The target is 2-amino-4-hydroxy-6-hydroxymethyldihydropteridine pyrophosphokinase from Verrucomicrobiota.

Target sequence: MSSDLADRAWVALGSNLGAPQDTVARAMDALEPLSAAPLLRSSLWWSTPVDCPPGSPPFINAVVGLMPLADETPESLLQRLHEIENRFGRLPRKVVNEPRSLDLDLIAFRKDTRTGGGLILPHPRAHLRKFVLAPLAELAPDLILPGQTKSVSALLDQLTTGELVRKFQ

Starting minibinder: RRRRENNGEGYTREEMIEIAAALYDNLKELFEEMGAPEEAQEEFVARYNELREAFLATEDDDERRARFEELIFYIMDVFEEVMR

Backbone model:
Amino acid sequence: MSSDLADRAWVALGSNLGAPQDTVARAMDALEPLSAAPLLRSSLWWSTPVDCPPGSPPFINAVVGLMPLADETPESLLQRLHEIENRFGRLPRKVVNEPRSLDLDLIAFRKDTRTGGGLILPHPRAHLRKFVLAPLAELAPDLILPGQTKSVSALLDQLTTGELVRKFQ
Amino acid sequence: RRRRENNGEGYTREEMIEIAAALYDNLKELFEEMGAPEEAQEEFVARYNELREAFLATEDDDERRARFEELIFYIMDVFEEVMR
């Protein structure tokens, strides 16, 4: 496994409102300045909505791997992610009936662990979610997240959850 | 906006029905919003009903999952076509 991949922070992106493929792509662009090296970007993936309001459209999900800037901490990065989410929620709509939202989740920050204080790291449920593991396996199939003994690809293969994921074409 | 808490469990039959129905309704709204051709809408409704009936008719858990997958991926294919 490349040590470069283990030195990255991993962020999951999701959107299911308006033109979600455009939203996720623009969000990846917004994350680029937070990386000291070129951002690793997964494909876009369809996923079935889970734990969402009735009538939710399907999600577009992706994962990026960024190289944290010199003074970045998990907490400061999380705050920057929240600021990006807020910008996407505050943008004027181009079409009145197309609401826009973006979810950004910090999956891992190098090998760091956190157990409280408003941040649990690695993300406590990422290893159970196809919509995180599939795009992450595309970029870092051999990565072993802190607290896991199996690689990302092995975790994905063992999942028995019913959620459906497929690359967006 | 939040994803379901996932404890490693698959969808129940009732959840599958609800997910498919919600996605169908959202696609119907998209057809109206985009002004999709009548033929495309009719084709979608006919094929969706065919796949939905096949899904509803199965009693085997593995076959049910397979038919659910077929139904959902068809809906996703139509989303991509309309959004193109």

All structures and effects described here are model predictions, untested by experiment.

Round 1 makes the binder change p.Phe79Leu. Its predicted interface is about equal to that of the parent sequence (the best design so far), which is kept. Phe79, in the binder's third helix, lies against target Trp46 and Pro58. The smaller leucine reaches only Trp46, but that hydrophobic contact apparently suffices.

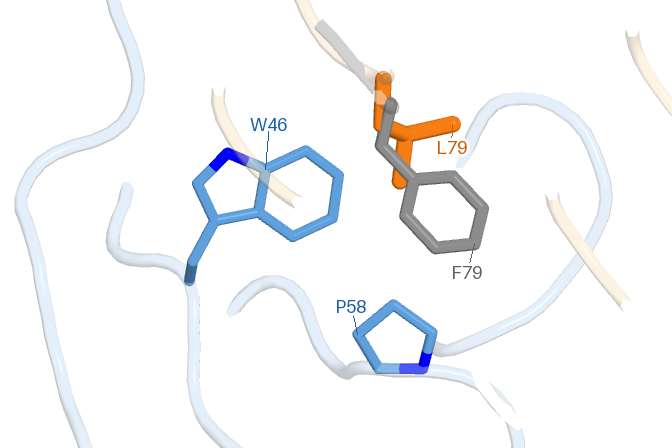
Binder change p.Phe79Leu beside target Trp46 and Pro58, with the old side chain gray, the new one orange and target residues blue. The close-ups each come from a single predicted structure, whose polar contacts are dashed; a bond that most other predictions lack is treated as absent in the text.

In round 2, p.Glu9Asp/p.Glu80Ser is predicted to bind far better and becomes the parent sequence. Binder loop position 9 only grazes the target with either residue. In the third helix, Ser80 keeps the hydrogen bond to target Trp46 and contact with Phe168 and Gln169, but loses glutamate's Trp46 packing, Arg166 salt bridge and bond to the Gln169 backbone. Binder Met76 gains contact with target Thr48. A shorter side chain may let the helix settle better, though neither change is tested alone.

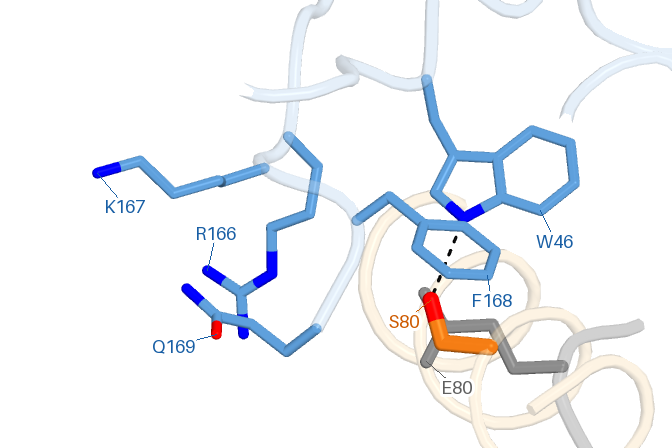
Binder change p.Glu80Ser with target Trp46, Arg166, Phe168 and Gln169.

Round 3 brings p.Asn26Gln, a weaker predicted hit than the parent sequence, so it is dropped. Asn26, in the binder's first helix, hydrogen-bonds to the backbone of target Gly55 and rests on Pro57. Glutamine only brushes both, suggesting that its extra methylene fits this loop poorly.

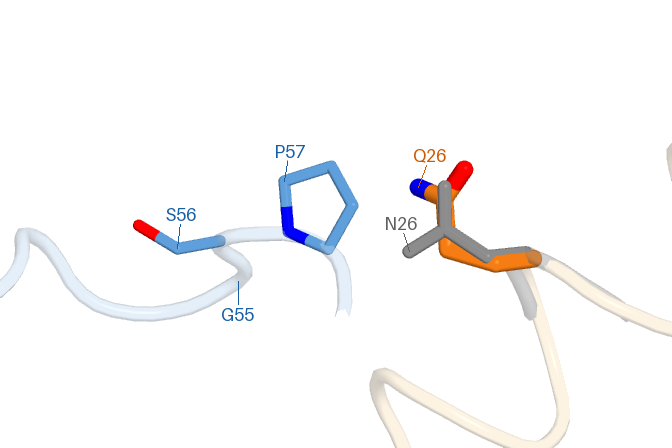
Binder change p.Asn26Gln with target Gly55, Ser56 and Pro57.

For round 4, p.Asn26Lys/p.Ser80Lys gives a much worse predicted interface and is discarded. No reliable binding arrangement emerges. Long, positive side chains replace two short hydrogen-bonding ones, with binder position 80 in the vicinity of target Arg166. Crowding or repulsion is plausible, but either change could be responsible.

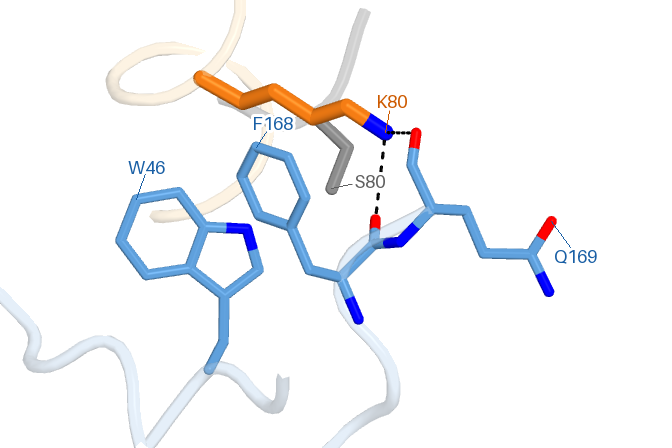
Binder change p.Ser80Lys with target Trp46, Phe168 and Gln169.

Round 5, p.Arg1Asp/p.Leu23Glu, makes a far poorer predicted binder and is not kept. The model cannot place it with confidence. Binder Arg1 has no stable target contact, whereas Leu23, in the first helix, leans on target Pro58. A charge against that nonpolar ring is the likelier problem, although the pair leaves this unresolved.

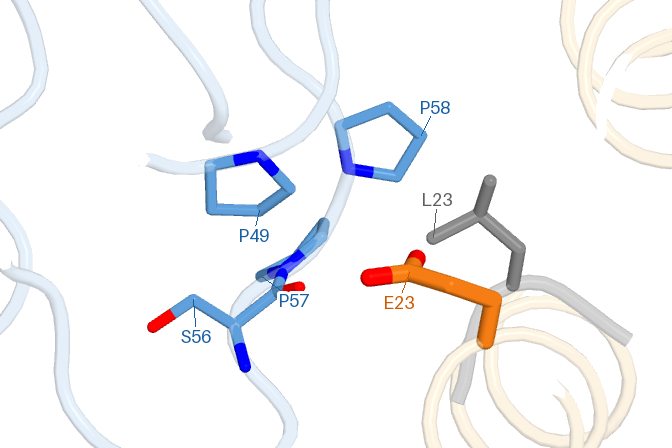
Binder change p.Leu23Glu with target Pro49, Ser56, Pro57 and Pro58.

With p.Asp77Asn in round 6, the binder is a much weaker predicted hit, and the parent sequence stays. Asp77, in the binder's third helix, forms a salt bridge with target Arg166. Asparagine is similar in size but neutral, and the complex becomes uncertain, which points to the charge as an anchor.

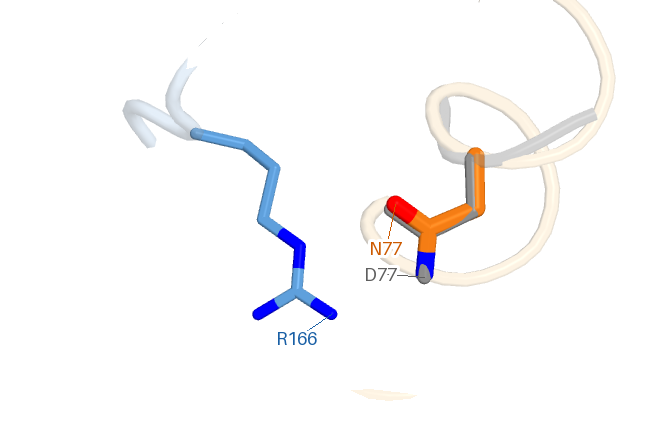
Binder change p.Asp77Asn near target Arg166, with the variant laid onto the earlier design's pose.

Round 7 tests p.Phe79Arg, whose predicted interface is far worse than that of the parent sequence. It is set aside. Arginine still touches target Trp46 and Pro58. Binder Glu5 gains a salt bridge to target Arg129 and binder Leu23 reaches target Pro49, while binder Tyr11 loses its hydrogen bond to the Pro49 backbone and binder Met83 leaves target Phe168. Since leucine is tolerated at 79, the likely cost is a charge on a hydrophobic patch.

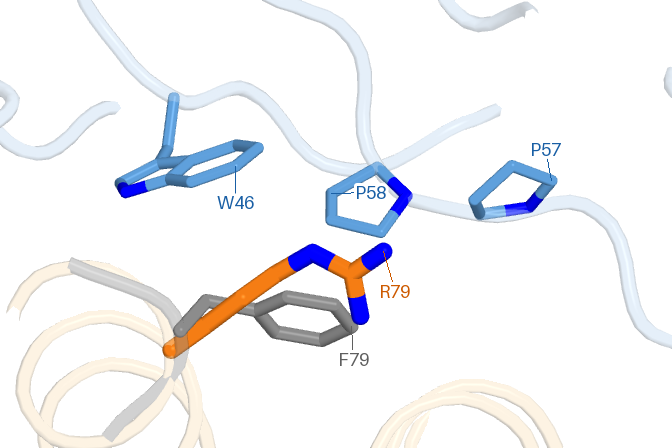
Binder change p.Phe79Arg with target Trp46, Pro57 and Pro58.

In round 8, p.Arg1Asn yields a roughly equivalent predicted binder and is not adopted. Arginine at the binder's N-terminus holds nothing steadily, and asparagine merely skims target Asp51, so little is lost or gained.

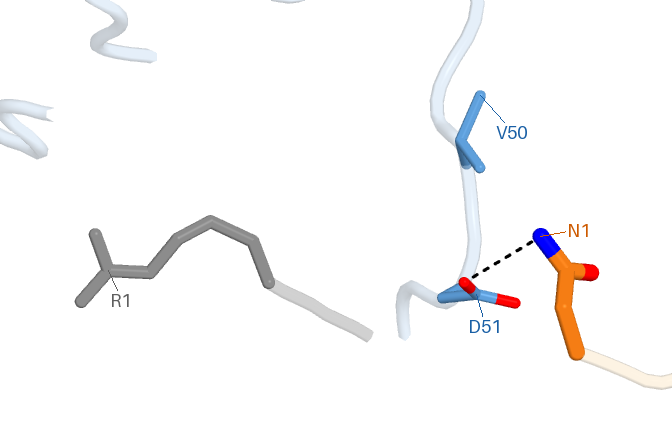
Binder change p.Arg1Asn near target Val50 and Asp51, with the old binder laid onto the new pose.

Round 9 combines p.Ala22Gly/p.Phe73Ile, a far weaker predicted hit that is dropped. No dependable complex is found. In the parent sequence, binder Ala22 sits against target Gly55, and binder Phe73 covers target Leu164 and Arg166. Glycine may loosen the first helix, and isoleucine lacks the flat ring that can lie along an arginine; their effects cannot be separated.

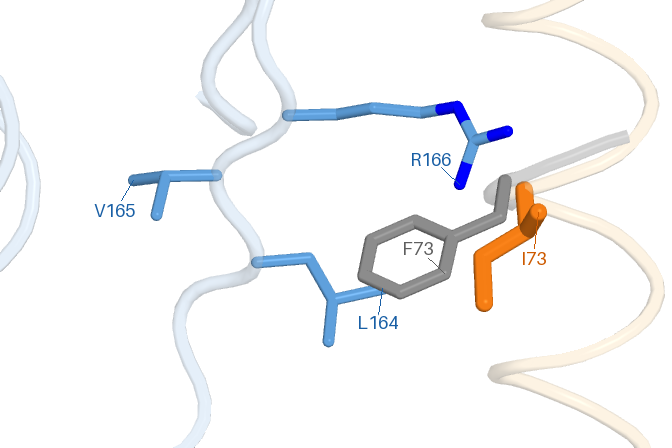
Binder change p.Phe73Ile with target Leu164, Val165 and Arg166.

For p.Met76Gln in round 10, the predicted interface is much worse, and the parent sequence stands. Met76, in the binder's third helix, nestles among target Trp46, Ser47, Thr48 and Arg166. With glutamine the placement becomes unreliable, probably because a polar amide is costly to bury there.

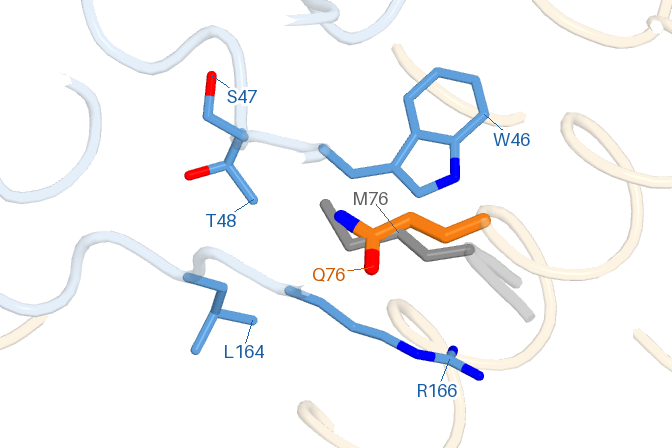
Binder change p.Met76Gln with target Trp46, Ser47, Thr48, Leu164 and Arg166.

Round 11, p.Met76Phe, makes a better predicted binder, which becomes the parent sequence. Phenylalanine keeps all of methionine's partners and also reaches target Pro58 as the binder shifts position. Taken with the glutamine result, this suggests a site that rewards nonpolar bulk.

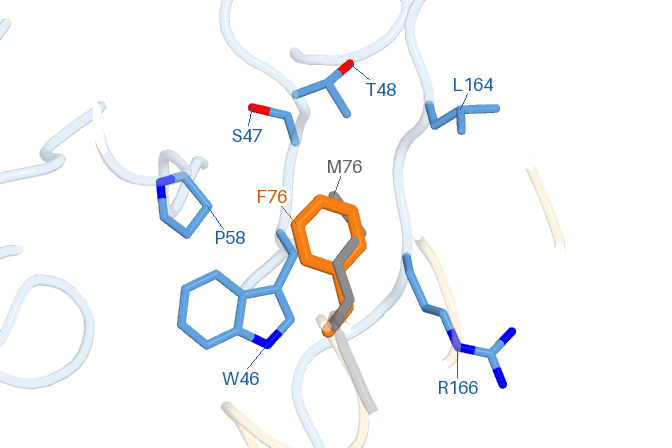
Binder change p.Met76Phe with target Trp46, Ser47, Thr48, Pro58, Leu164 and Arg166.

The round 12 binder, with p.Arg84Lys, is a comparable predicted hit, so arginine stays. The binder's C-terminal Arg84 hydrogen-bonds to the backbone of target Gln169, which lysine hardly reaches. This peripheral bond seems to contribute little.

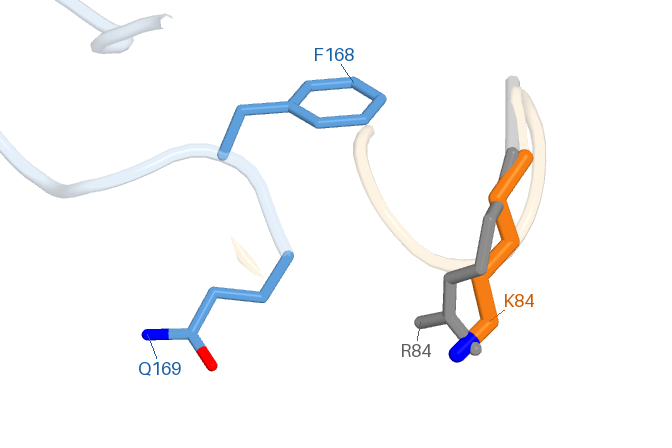
Binder change p.Arg84Lys with target Phe168 and Gln169.

Round 13 introduces p.Gly8Asn, with a predicted interface about level with that of the parent sequence, which is retained. Gly8, in the binder's N-terminal loop, only brushes target Thr160 and Thr161. Asn8 bonds to Thr161 through its own backbone, perhaps merely replacing a hydrogen bond to water.

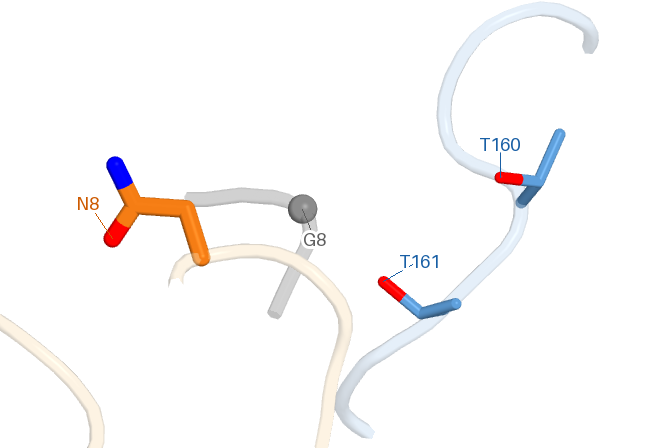
Binder change p.Gly8Asn with target Thr160 and Thr161.

In round 14, p.Arg2Phe gives an essentially equivalent predicted binder and is not carried forward. Binder Arg2 has no lasting partner, whereas phenylalanine lies against target His123, Arg125, Ala126, Arg129, Phe131 and Val132. The contacts do not explain why so much new packing brings no gain.

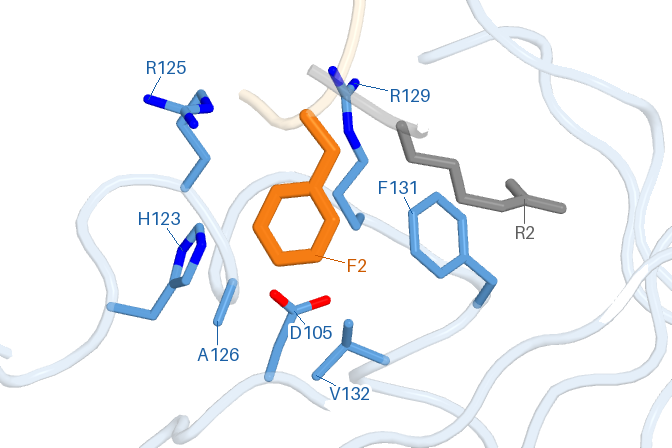
Binder change p.Arg2Phe with target His123, Arg125, Ala126, Arg129, Phe131 and Val132, with the old binder laid onto the new pose.

With p.Ala22Ser in round 15, the binder is a comparable predicted hit, and alanine is kept. Serine preserves the contact with target Gly55 and adds hydrogen bonds to the Gly55 and Ser56 backbone. These may only offset the cost of stripping water from its hydroxyl.

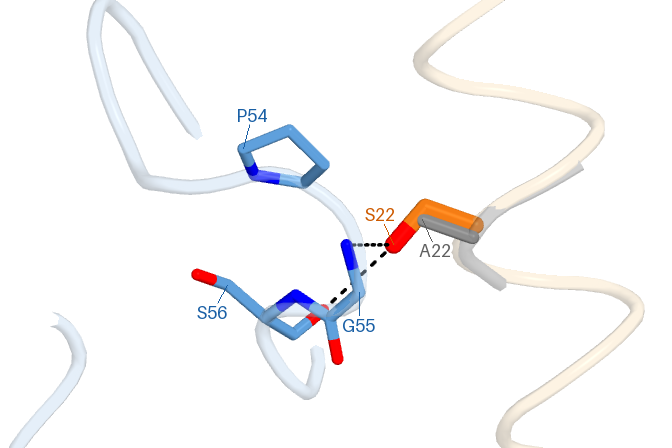
Binder change p.Ala22Ser with target Pro54, Gly55 and Ser56.

Round 16 makes p.Glu69Asn, whose predicted interface roughly matches that of the parent sequence, so it is not adopted. Both residues, in the binder's third helix, rest on target Leu164, which binder Phe73 also contacts in the variant. The negative charge appears unnecessary beside this nonpolar partner.

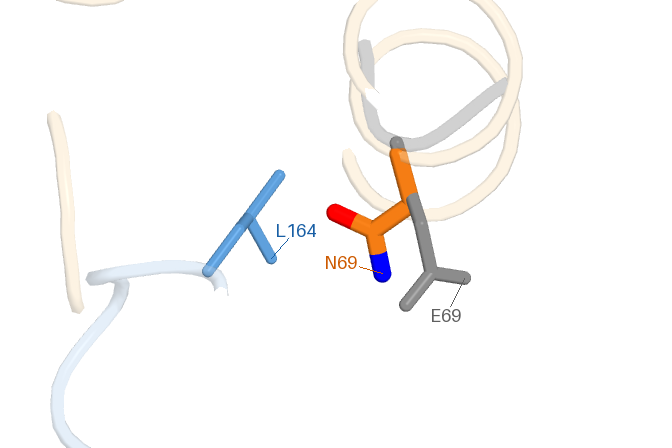
Binder change p.Glu69Asn with target Leu164.

In round 17, p.Leu23Phe makes a better predicted binder and is carried forward. Leucine contacts only target Pro58, while phenylalanine spans Thr48, Pro49, Pro57 and Pro58. Binder Tyr11 gains packing on target Thr48, binder Ile19 moves from Thr48 to Pro49, and binder Asn26 loses its hydrogen bond to target Gly55. Aromatic faces pair well with proline rings, which probably outweighs the lost bond.

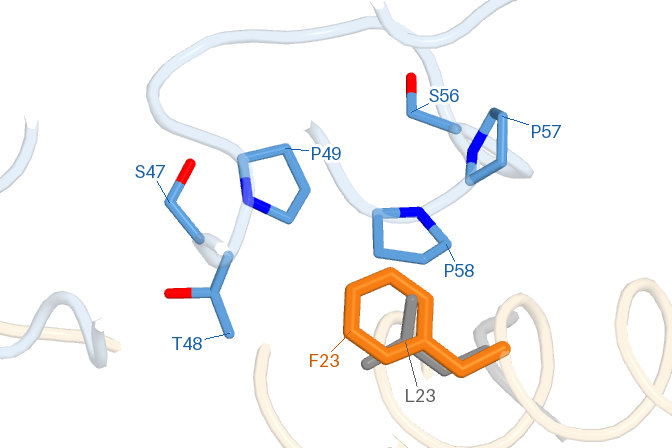
Binder change p.Leu23Phe with target Ser47, Thr48, Pro49, Ser56, Pro57 and Pro58.

The best design overall carries p.Glu9Asp/p.Leu23Phe/p.Met76Phe/p.Glu80Ser. It has a confidently modelled interface and is predicted to bind far better than the starting design.

Final sequence: RRRRENNGDGYTREEMIEIAAAFYDNLKELFEEMGAPEEAQEEFVARYNELREAFLATEDDDERRARFEELIFYIFDVFSEVMR

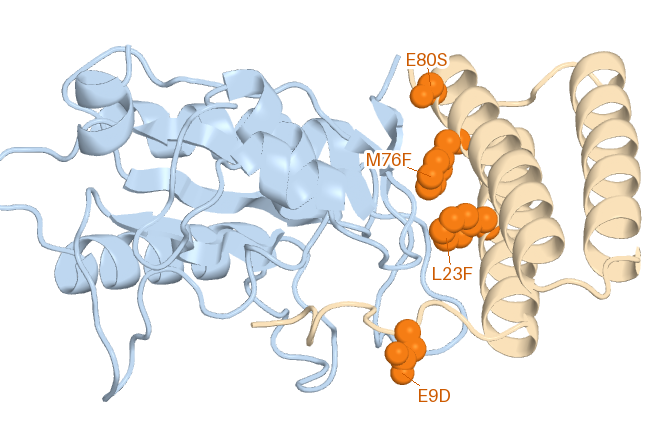
The whole final complex, with the target pale blue, the binder pale orange and the side chains that differ from the start as orange spheres.

The predictions favor nonpolar cover over target Trp46, Thr48, Pro49, Pro57 and Pro58, supplied by phenylalanine at binder positions 23 and 76 and a hydrophobic residue, phenylalanine or leucine, at 79. They also favor a negative charge at binder position 77 opposite target Arg166, with binder Phe73 alongside. Small side chains suit binder position 22, and asparagine suits 26 better than glutamine. Serine at 80, bonded to target Trp46, is favored only on the evidence of a paired change. Binder Tyr11, bonded to target Thr48 and Pro49, and binder Phe68 and Ile72, on target Leu164, extend the modelled interface but are never varied.

The predictions argue against a polar amide at binder position 76, a positive charge at 79 and loss of the charge at 77. Paired changes also caution, less firmly, against glutamate at 23, lysine at 26 or 80, glycine at 22 and isoleucine at 73. The changes tried singly at the binder's ends and the added peripheral hydrogen bonds make little difference; what the predictions reward most clearly is closer packing on the target's tryptophan and proline surface.